# Mutating an antibody Fv against a FeoA-like protein

The target was a ferrous iron transporter FeoA-like domain-containing protein from Bacillota.

Target sequence: MKLTDTNSGTQYLVEEIQLELATKRRLESLGMTEGSKIYVMRKKRNGAVIIKIRGTRFALGREIVSGIQVRERTEKRDLT

Starting Fv, with heavy chain (HC) and light chain (LC) each numbered sequentially: VH: QITLKESGPTLVKPTQTLTLTCTVSGFSLTKYDIHWIRQPPGKALEWLGVIAPLGIIGYNAAFMSRLTITKDNSKNQVVLTMNNMDPVDTATYYCARNNSTTLYLDYWGQGTLVTVSS VL: DIQMTQSPSSLSASVGDRVTITCKASQDIYRKVAWYQQKPGKAPKLLIYDASSRFTGVPDRFSGSGYGTDFTFTISSLQPEDIATYFCQQAYRLPLTFGQGTKLEIK

Structure prediction before any mutation:
């Protein structure tokens, strides 16, 4: 699902970053990589999203948010 | 020549909002991240946040929602706004840059001392 | 958050001495450490990045080493102009975190 379609107060995993390569590399250097755990804090009416990754809150504009694919964290007792 | 320079008030009263401007020269804000860092007198440096190209903004979660970082690429300016100032926020405030691929702060401004006092 | 523990907090040495400062990260940060020099009333200057690489214009008496959690910064022959406070910084992930600093005095 896209980050735009997430619910506030819920945790997700970054599945894929479908943005221009330079933008993708910048998000990765700031700590947003495939498999990163994110907490969606707030979604603004203009399409911006506030997320938390570890000790950092990110404010992401609509254009960035629309290119980020996430999946819900399903807590499950699995091997590794 | 790469330069960064912080400007703004040097004295702020408790509860007021601090606004600092970082003016840059010799590089483009479309290519480099700008960080805000502060140093309380005699204490360790504290990272406040970063504004990266394309409107990506990160804040130290320890400051809750007190921080806002904005920029104007055409004016070569980055602005830090910090709400509800307290005497413990007395510090020298720096802006510094890194490129988009690392988190090393290769160039810093000279810093500006902000005193929060009645 | 990744904690950076720096030691010693202060030291005094003579011109020509070898000076060593250490930083320990609270988790593996690979080679992602930087070292800065800060003179009184001045901004920090980047000396070493990626654990061991000297930044542009930095004299070769300054060096760094380490991997994982334990990092060392060395001044091979102390000069009078090296009076400063020295900081490490982890550059592995946000939020950026810094060592508390080592105040270096010449005696």
């Amino acid at each position: 699902m896209k980050l735009t379609d997430t619910n506030s107060g819920t945790q997700y995993l970054v599945e894929e970053i479908q943005l221009e390569l330079a933008t993708k590399r910048r998000l990765e250097s700031l700590g947003m990589t495939e498999g990163s755990k994110i907490y969606v804090m707030r979604k603004k009416r203009n399409g911006a999203v506030i997320i938390k990754i570890r000790g950092t809150r990110f404010a992401l504009g609509r254009e960035i948010v629309s290119g980020i694919q996430v999946r819900e964290r399903t807590e499950k007792r699995d091997l590794t | 020549q790469i330069t960064l320079k912080e400007s703004g008030p040097t004295l702020v009263k408790p509860t007021q909002t601090l606004t600092l401007t970082c003016t840059v020269s010799g590089f483009s804000l479309t290519k480099y991240d700008i960080h805000w860092i502060r140093q309380p007198p005699g204490k360790a440096l504290e990272w406040l946040g970063v504004i990266a190209p394309l409107g990506i903004i990160g804040y130290n979660a320890a400051f809750m929602s007190r921080l806002t970082i904005t920029k104007d690429n055409s004016k070569n300016q980055v602005v830090l706004t910090m709400n509800n100032m307290d005497p413990v926020d007395t510090a020298t405030y720096y802006c510094a840059r890194n490129n988009s691929t690392t988190l090393y702060l290769d160039y810093w401004g000279q810093g500006t001392l902000v005193t929060v006092s009645s | 958050d990744i904690q950076m523990t720096q030691s010693p907090s202060s030291l005094s040495a003579s011109v020509g001495d070898r000076v060593t400062i250490t930083c320990k990260a609270s988790q593996d940060i690979y080679r992602k450490v930087a070292w800065y020099q800060q003179k009184p009333g001045k901004a920090p200057k980047l000396l070493i990045y990626d654990a061991s690489s000297r930044f542009t214009g930095v004299p070769d008496r300054f060096s760094g080493s380490g991997y994982g959690t334990d990092f060392t910064f060395t001044i091979s022959s102390l000069q009078p102009e090296d009076i400063a406070t020295y900081f490490c910084q982890q550059a592995y992930r946000l939020p950026l975190t810094f060592g508390q600093g080592t105040k270096l005095e010449i005696k």

Nothing was measured: all structures and outcomes here were computed predictions.

## Trial 1: HC isoleucine 56 to arginine

HC Ile56, in CDR-H2, rested against a hydrophobic patch formed by target Leu27, Leu60 and Ile64. What the mutation to arginine did to predicted binding was weaken it greatly, and the starting design remained the running best. The variant could not be placed reliably on the target. A long, charged side chain was probably a poor match for a patch that offered nothing to balance its charge.

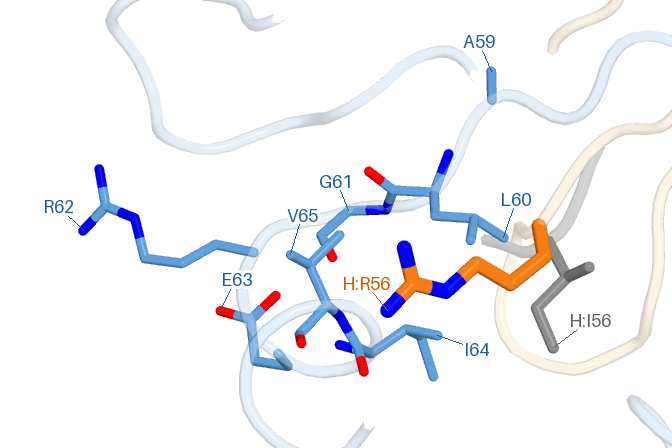
HC isoleucine 56 to arginine, overlaid on the earlier design's pose, with the old side chain gray, the new one orange and target residues Ala59 to Val65 blue. Each close-up shows one of several predicted models, with close polar atoms joined by dashes; the discussion ignores those that don't recur across predictions.

## Trial 2: HC aspartate 33 to glutamate, HC serine 100 to aspartate, LC proline 95 to asparagine

HC Asp33, in CDR-H1, formed a salt bridge with target Arg26, and HC Ser100, in CDR-H3, lay against the same arginine. LC Pro95, in CDR-L3, touched target Gly55. With these three mutations, the binder was predicted to hold the target far more loosely, and none was kept.

No trustworthy complex emerged. More negative charge near an arginine might have looked attractive, but salt bridges depend on geometry, and the loss of proline could also have loosened CDR-L3. The damage could not be assigned to any one mutation.

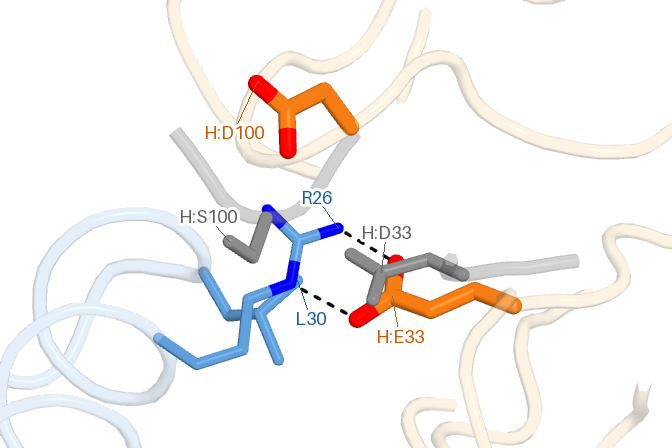
HC aspartate 33 to glutamate and HC serine 100 to aspartate, with target Arg26 and Leu30.

## Trial 3: HC alanine 52 to leucine

HC Ala52, in CDR-H2, only grazed target Arg26 and Leu30. The leucine variant's predicted affinity, compared with that of the running best, was higher, and it became the new running best.

HC Leu52 settled against both residues, probably filling space that a methyl group had left open. Arginine has a hydrocarbon stem, so it too can pack with leucine. Elsewhere, HC Ala61 gained contact with target Thr56, LC Asp1 hydrogen-bonded to the backbone of target Gly55, and LC Leu94 formed a backbone hydrogen bond with target Leu30.

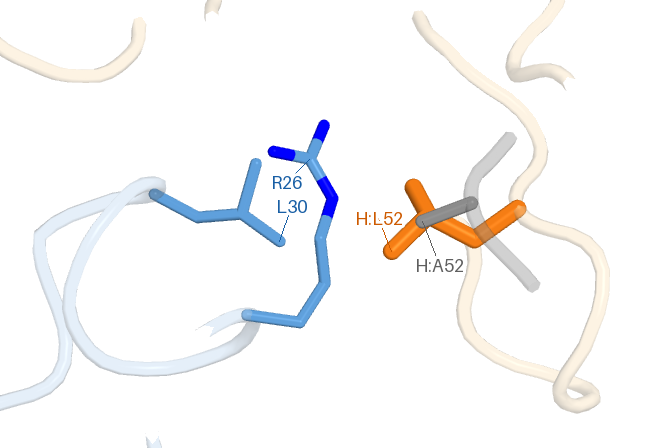
HC alanine 52 to leucine, with target Arg26 and Leu30.

## Trial 4: LC tyrosine 92 to glycine

LC Tyr92, in CDR-L3, made only glancing contact with target Ser29. Here is what glycine did to this binder: it left predicted affinity about the same, and it was not adopted.

LC Gly92 still brushed target Ser29, while contacts lapsed between HC Leu54 and target Thr23 and between HC Ala61 and target Thr56. The aromatic ring had apparently contributed little.

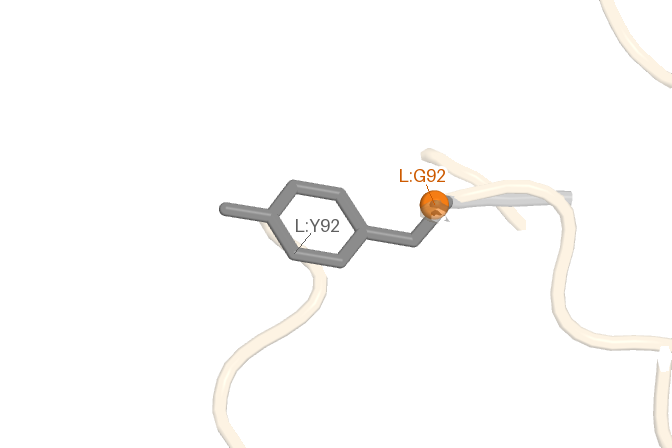
LC tyrosine 92 to glycine, with no target residue close enough to be drawn.

## Trial 5: HC leucine 103 to tyrosine

HC Leu103, in CDR-H3, sat just within reach of target Arg26, Ser29 and Leu30. What tyrosine did to modelled binding was weaken it, so leucine stayed.

The ring touched the same residues just as lightly. HC Ile56 gained contact with target Leu30, but HC Ala61 left target Thr56, and the hydrogen bonds from HC Gly55 to target Gly61 and from LC Asp1 to target Gly55 disappeared. The different side-chain shape may have shifted how the Fv sat on the target.

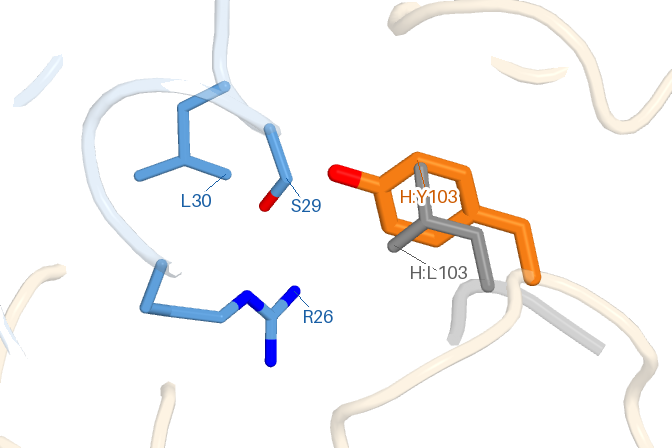
HC leucine 103 to tyrosine, with target Arg26, Ser29 and Leu30.

## Trial 6: HC isoleucine 56 to alanine

In the running best, HC Ile56 still nestled among target Leu27, Leu60 and Ile64. With alanine there, the binder was expected to bind much more loosely, and the mutation was dropped.

The prediction yielded no dependable arrangement of the complex. Alanine carries no charge, so charge alone could not account for both this result and trial 1. The patch probably required a side chain that was both nonpolar and large enough to cover it.

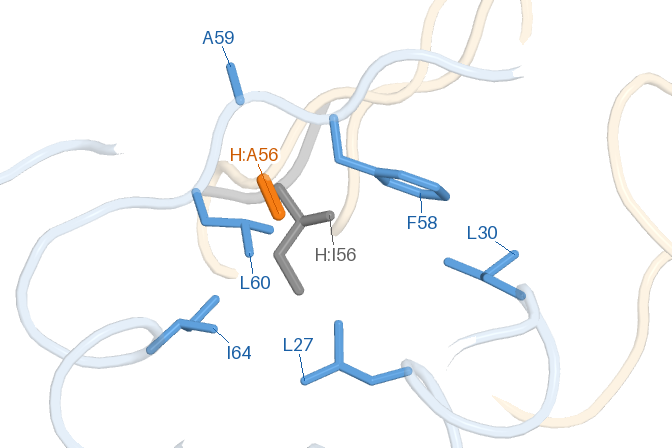
HC isoleucine 56 to alanine, with target residues including Leu27, Leu60 and Ile64.

## Trial 7: HC tyrosine 59 to lysine

HC Tyr59, in CDR-H2, lay against Arg57 on a target strand, and their backbones were hydrogen-bonded. The lysine variant's computed affinity was far lower than that of the running best, which was retained.

HC Lys59 kept the backbone bond but lost the packing. HC Gly55 also lost its bond to target Gly61, and HC Ala61 its contact with target Thr56. An aromatic ring offers arginine a broad surface, and losing it was a likely cost, perhaps compounded by repulsion between positive charges.

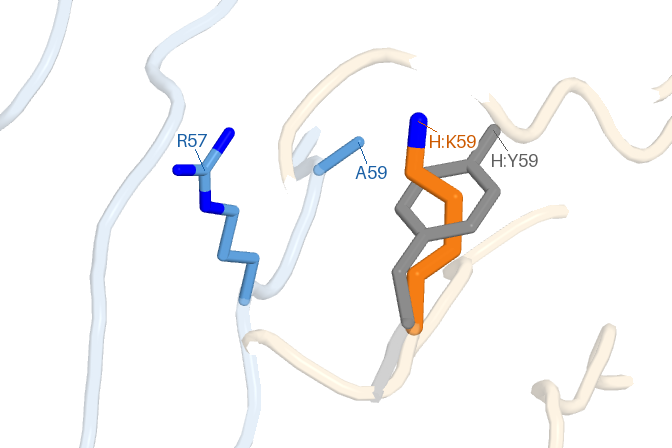
HC tyrosine 59 to lysine, with target Arg57 and Ala59.

## Trial 8: HC leucine 103 to threonine

This mutation put a smaller, polar residue where HC Leu103 skimmed target Arg26, Ser29 and Leu30. Here is what it did: it lowered predicted affinity, and it was set aside.

HC Thr103 kept only a faint contact with target Leu30. As in trial 5, HC Ala61 parted from target Thr56 and LC Asp1 from target Gly55. Since a larger and a smaller replacement both fared worse, leucine may have helped position the surrounding interface despite making little direct contact.

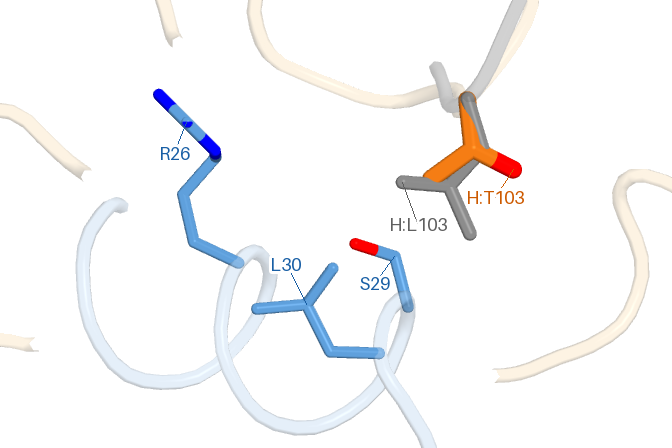
HC leucine 103 to threonine, with target Arg26, Ser29 and Leu30.

## Trial 9: LC proline 95 to glutamate

LC Pro95 leaned on Gly55 in a target loop. What glutamate did to predicted binding was weaken it severely, so proline was retained.

LC Glu95 made a backbone hydrogen bond to target Thr56, and HC Met64 gained packing with target Arg57. However, HC Trp47 came away from target Thr56, and backbone bonds broke between HC Gly55 and target Gly61 and between HC Ala61 and target Gly55. Proline's rigid ring probably held CDR-L3 in a shape that let both chains seat properly, an idea also consistent with trial 2.

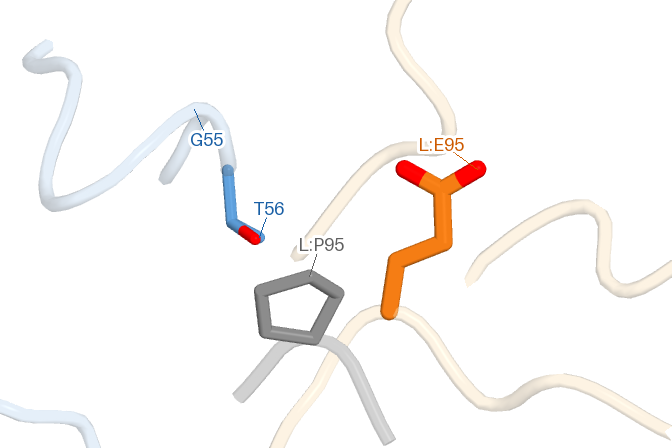
LC proline 95 to glutamate, with target Gly55 and Thr56.

## Trial 10: HC glycine 58 to serine

HC Gly58, in CDR-H2, lightly touched target Thr56, Arg57 and Phe58. As for serine, it was predicted to make the binder's grip far looser, and the running best stood.

No reliable binding position was found, so there were no new contacts to inspect. The flanking HC Ile57 and Tyr59 had paired their backbones with the target strand, and that close approach may have left no room for a side chain between them.

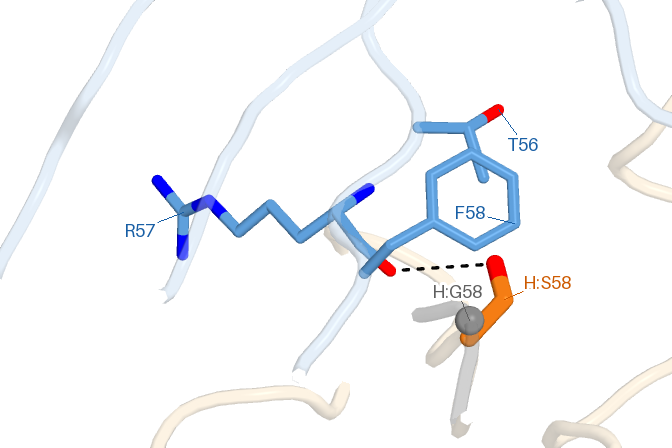
HC glycine 58 to serine, with target Thr56, Arg57 and Phe58.

## Trial 11: HC glycine 55 to tryptophan

HC Gly55, also in CDR-H2, shared a backbone hydrogen bond with target Gly61. The tryptophan variant's modelled affinity was higher than that of the running best, so the mutation was carried forward alongside HC Leu52.

HC Trp55 preserved the bond and added packing against target Gly61. A glycine leaves its backbone exposed, and covering that surface on the target probably supplied the gain.

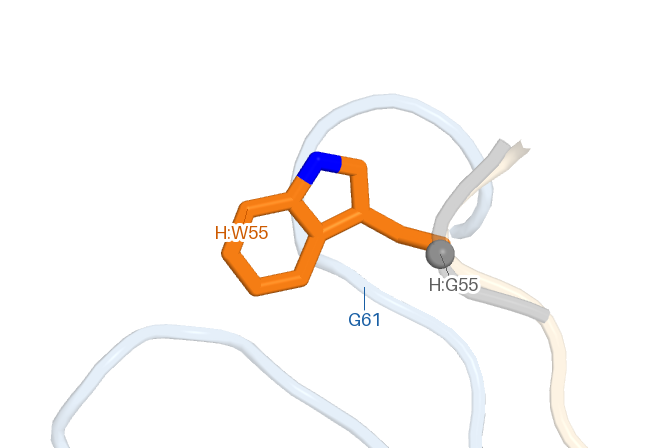
HC glycine 55 to tryptophan, with target Gly61.

## Trial 12: HC tyrosine 59 to glutamine, LC tyrosine 92 to tryptophan, LC leucine 94 to lysine

HC Tyr59 held target Arg57 through packing and a backbone bond, while LC Tyr92 scarcely reached target Ser29. LC Leu94, in CDR-L3, fitted against target Leu30, Thr56 and Phe58, with backbone hydrogen bonds to Leu30 and Thr56. Here is what the three mutations did together: they sharply lowered predicted affinity, and all were discarded.

The variant's placement on the target was uncertain. Burying lysine at a largely hydrophobic site and removing the ring beside target Arg57 were both plausible causes, though neither was isolated here.

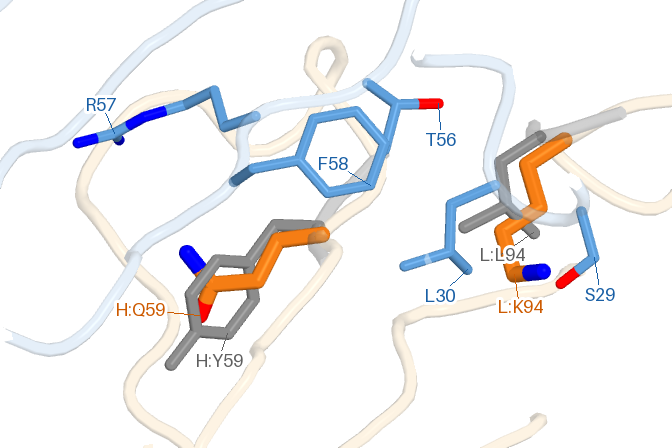
LC leucine 94 to lysine and HC tyrosine 59 to glutamine, with target Ser29, Leu30, Thr56, Arg57 and Phe58.

## Trial 13: HC tryptophan 55 to proline, HC asparagine 98 to glutamate, HC asparagine 99 to leucine

HC Trp55 covered target Gly61 and bonded to its backbone. In CDR-H3, HC Asn98 grazed target Arg26, and HC Asn99 made a backbone hydrogen bond to it. With these mutations, the binder was predicted to bind more tightly, and it became the running best.

HC Pro55 kept the bond and packing at target Gly61 and also reached target Glu63 and Ile64. HC Glu98 formed a salt bridge with target Arg26, whereas HC Leu99 had no lasting target contact. HC Thr101 gained packing against that arginine, and HC Ser100 lost a backbone bond to it. The added charge pair and the broader packing could each have helped, but their shares could not be separated.

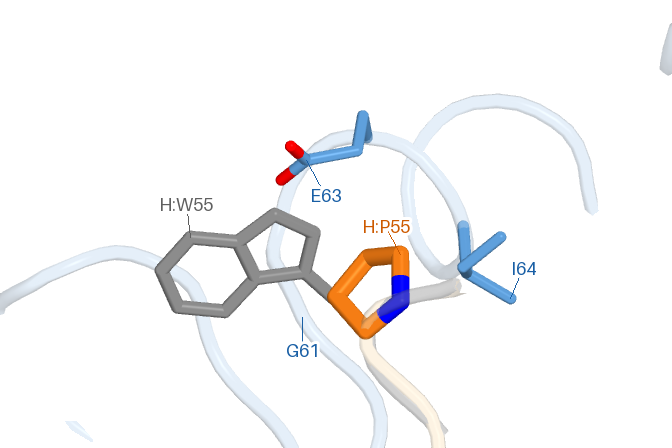
HC tryptophan 55 to proline, with target Gly61, Glu63 and Ile64.

## Trial 14: HC leucine 54 to isoleucine

HC Leu54, in CDR-H2, lay against Thr23 and Arg26 on a target helix. The isoleucine variant's predicted affinity was about the same as that of the running best, so leucine stayed.

HC Ile54 only brushed target Thr23 and Ile64. The reduced contact had no clear cost, suggesting that close packing here mattered little.

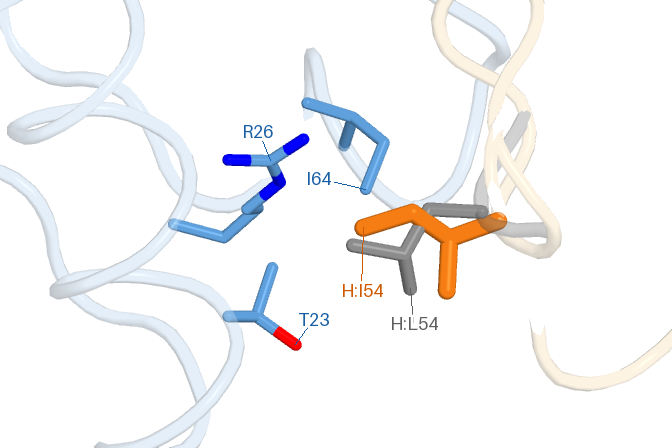
HC leucine 54 to isoleucine, with target Thr23, Arg26 and Ile64.

## Trial 15: HC leucine 105 to phenylalanine

HC Leu105, in CDR-H3, made no consistent contact with the target. Here is what phenylalanine did: it kept computed affinity roughly unchanged, and it was not taken up.

HC Phe105 did not engage the target either. LC Asp1 lost its hydrogen bond to target Gly55, and LC Leu94 lost those to target Leu30 and Thr56. The contacts did not explain why these losses were tolerated.

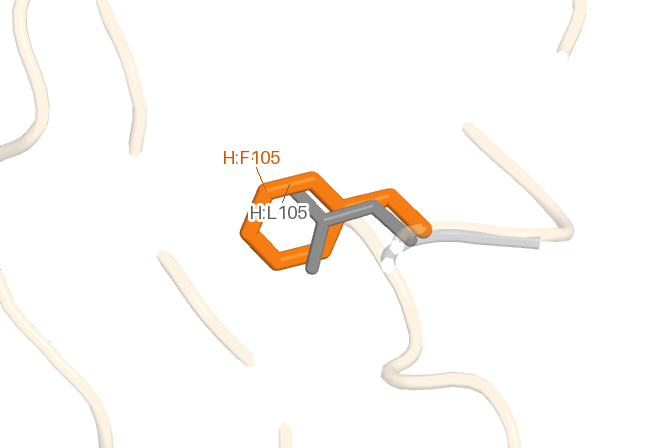
HC leucine 105 to phenylalanine, with no target residue near enough to be shown.

## Trial 16: LC valine 33 to leucine

LC Val33, in CDR-L1, had no persistent target contact. What leucine did to predicted binding was leave it much as it was, and the running best was kept. LC Leu33 also stayed clear of the target, which probably explained why an extra carbon made so little difference.

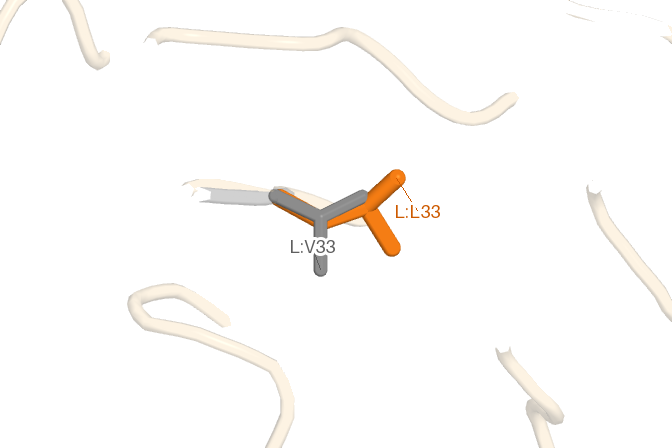
LC valine 33 to leucine, with no target residue close enough to appear.

## The overall best design

The design from trial 13 was the overall best, with a confidently modelled interface and far better predicted binding than the start. It carried HC alanine 52 to leucine, HC glycine 55 to proline, HC asparagine 98 to glutamate and HC asparagine 99 to leucine.

Final sequence: VH: QITLKESGPTLVKPTQTLTLTCTVSGFSLTKYDIHWIRQPPGKALEWLGVILPLPIIGYNAAFMSRLTITKDNSKNQVVLTMNNMDPVDTATYYCARELSTTLYLDYWGQGTLVTVSS VL: DIQMTQSPSSLSASVGDRVTITCKASQDIYRKVAWYQQKPGKAPKLLIYDASSRFTGVPDRFSGSGYGTDFTFTISSLQPEDIATYFCQQAYRLPLTFGQGTKLEIK

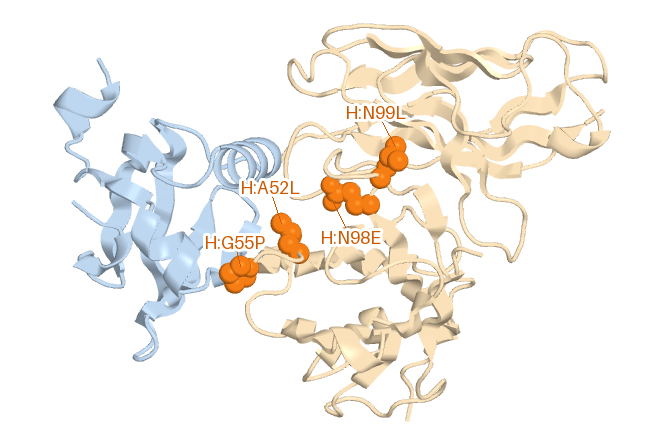
The whole final complex, with the target pale blue, the binder pale orange and the side chains that differ from the start as orange spheres.

## What this target wanted from a binder

The predictions favored a CDR-H2 backbone paired with target Arg57, Ala59 and Gly61. Along it, they preferred a sizeable hydrophobic residue at HC 56 for target Leu27, Leu60 and Ile64, glycine at HC 58, and tyrosine at HC 59 beside target Arg57. They also rewarded fuller packing from leucine at HC 52 and from tryptophan at HC 55, where proline served in the final combination.

Around target Arg26, the favored design offered the acidic HC Asp33 and Glu98, although a different acidic combination fared badly in trial 2. On the light chain, it retained hydrophobic LC Leu94 against target Leu30 and Phe58, and rigid LC Pro95 against target Gly55.

The predictions argued against charging or shrinking HC Ile56, adding a side chain at HC 58, removing the ring at HC 59, or replacing LC Pro95 or HC Leu103. Lysine at LC 94 was suspect but never tried alone. HC 54, HC 105, LC 33 and LC 92 tolerated the single mutations tried, yet HC Gly58 and Leu103 showed that light contact with the target did not always make a residue safe to change.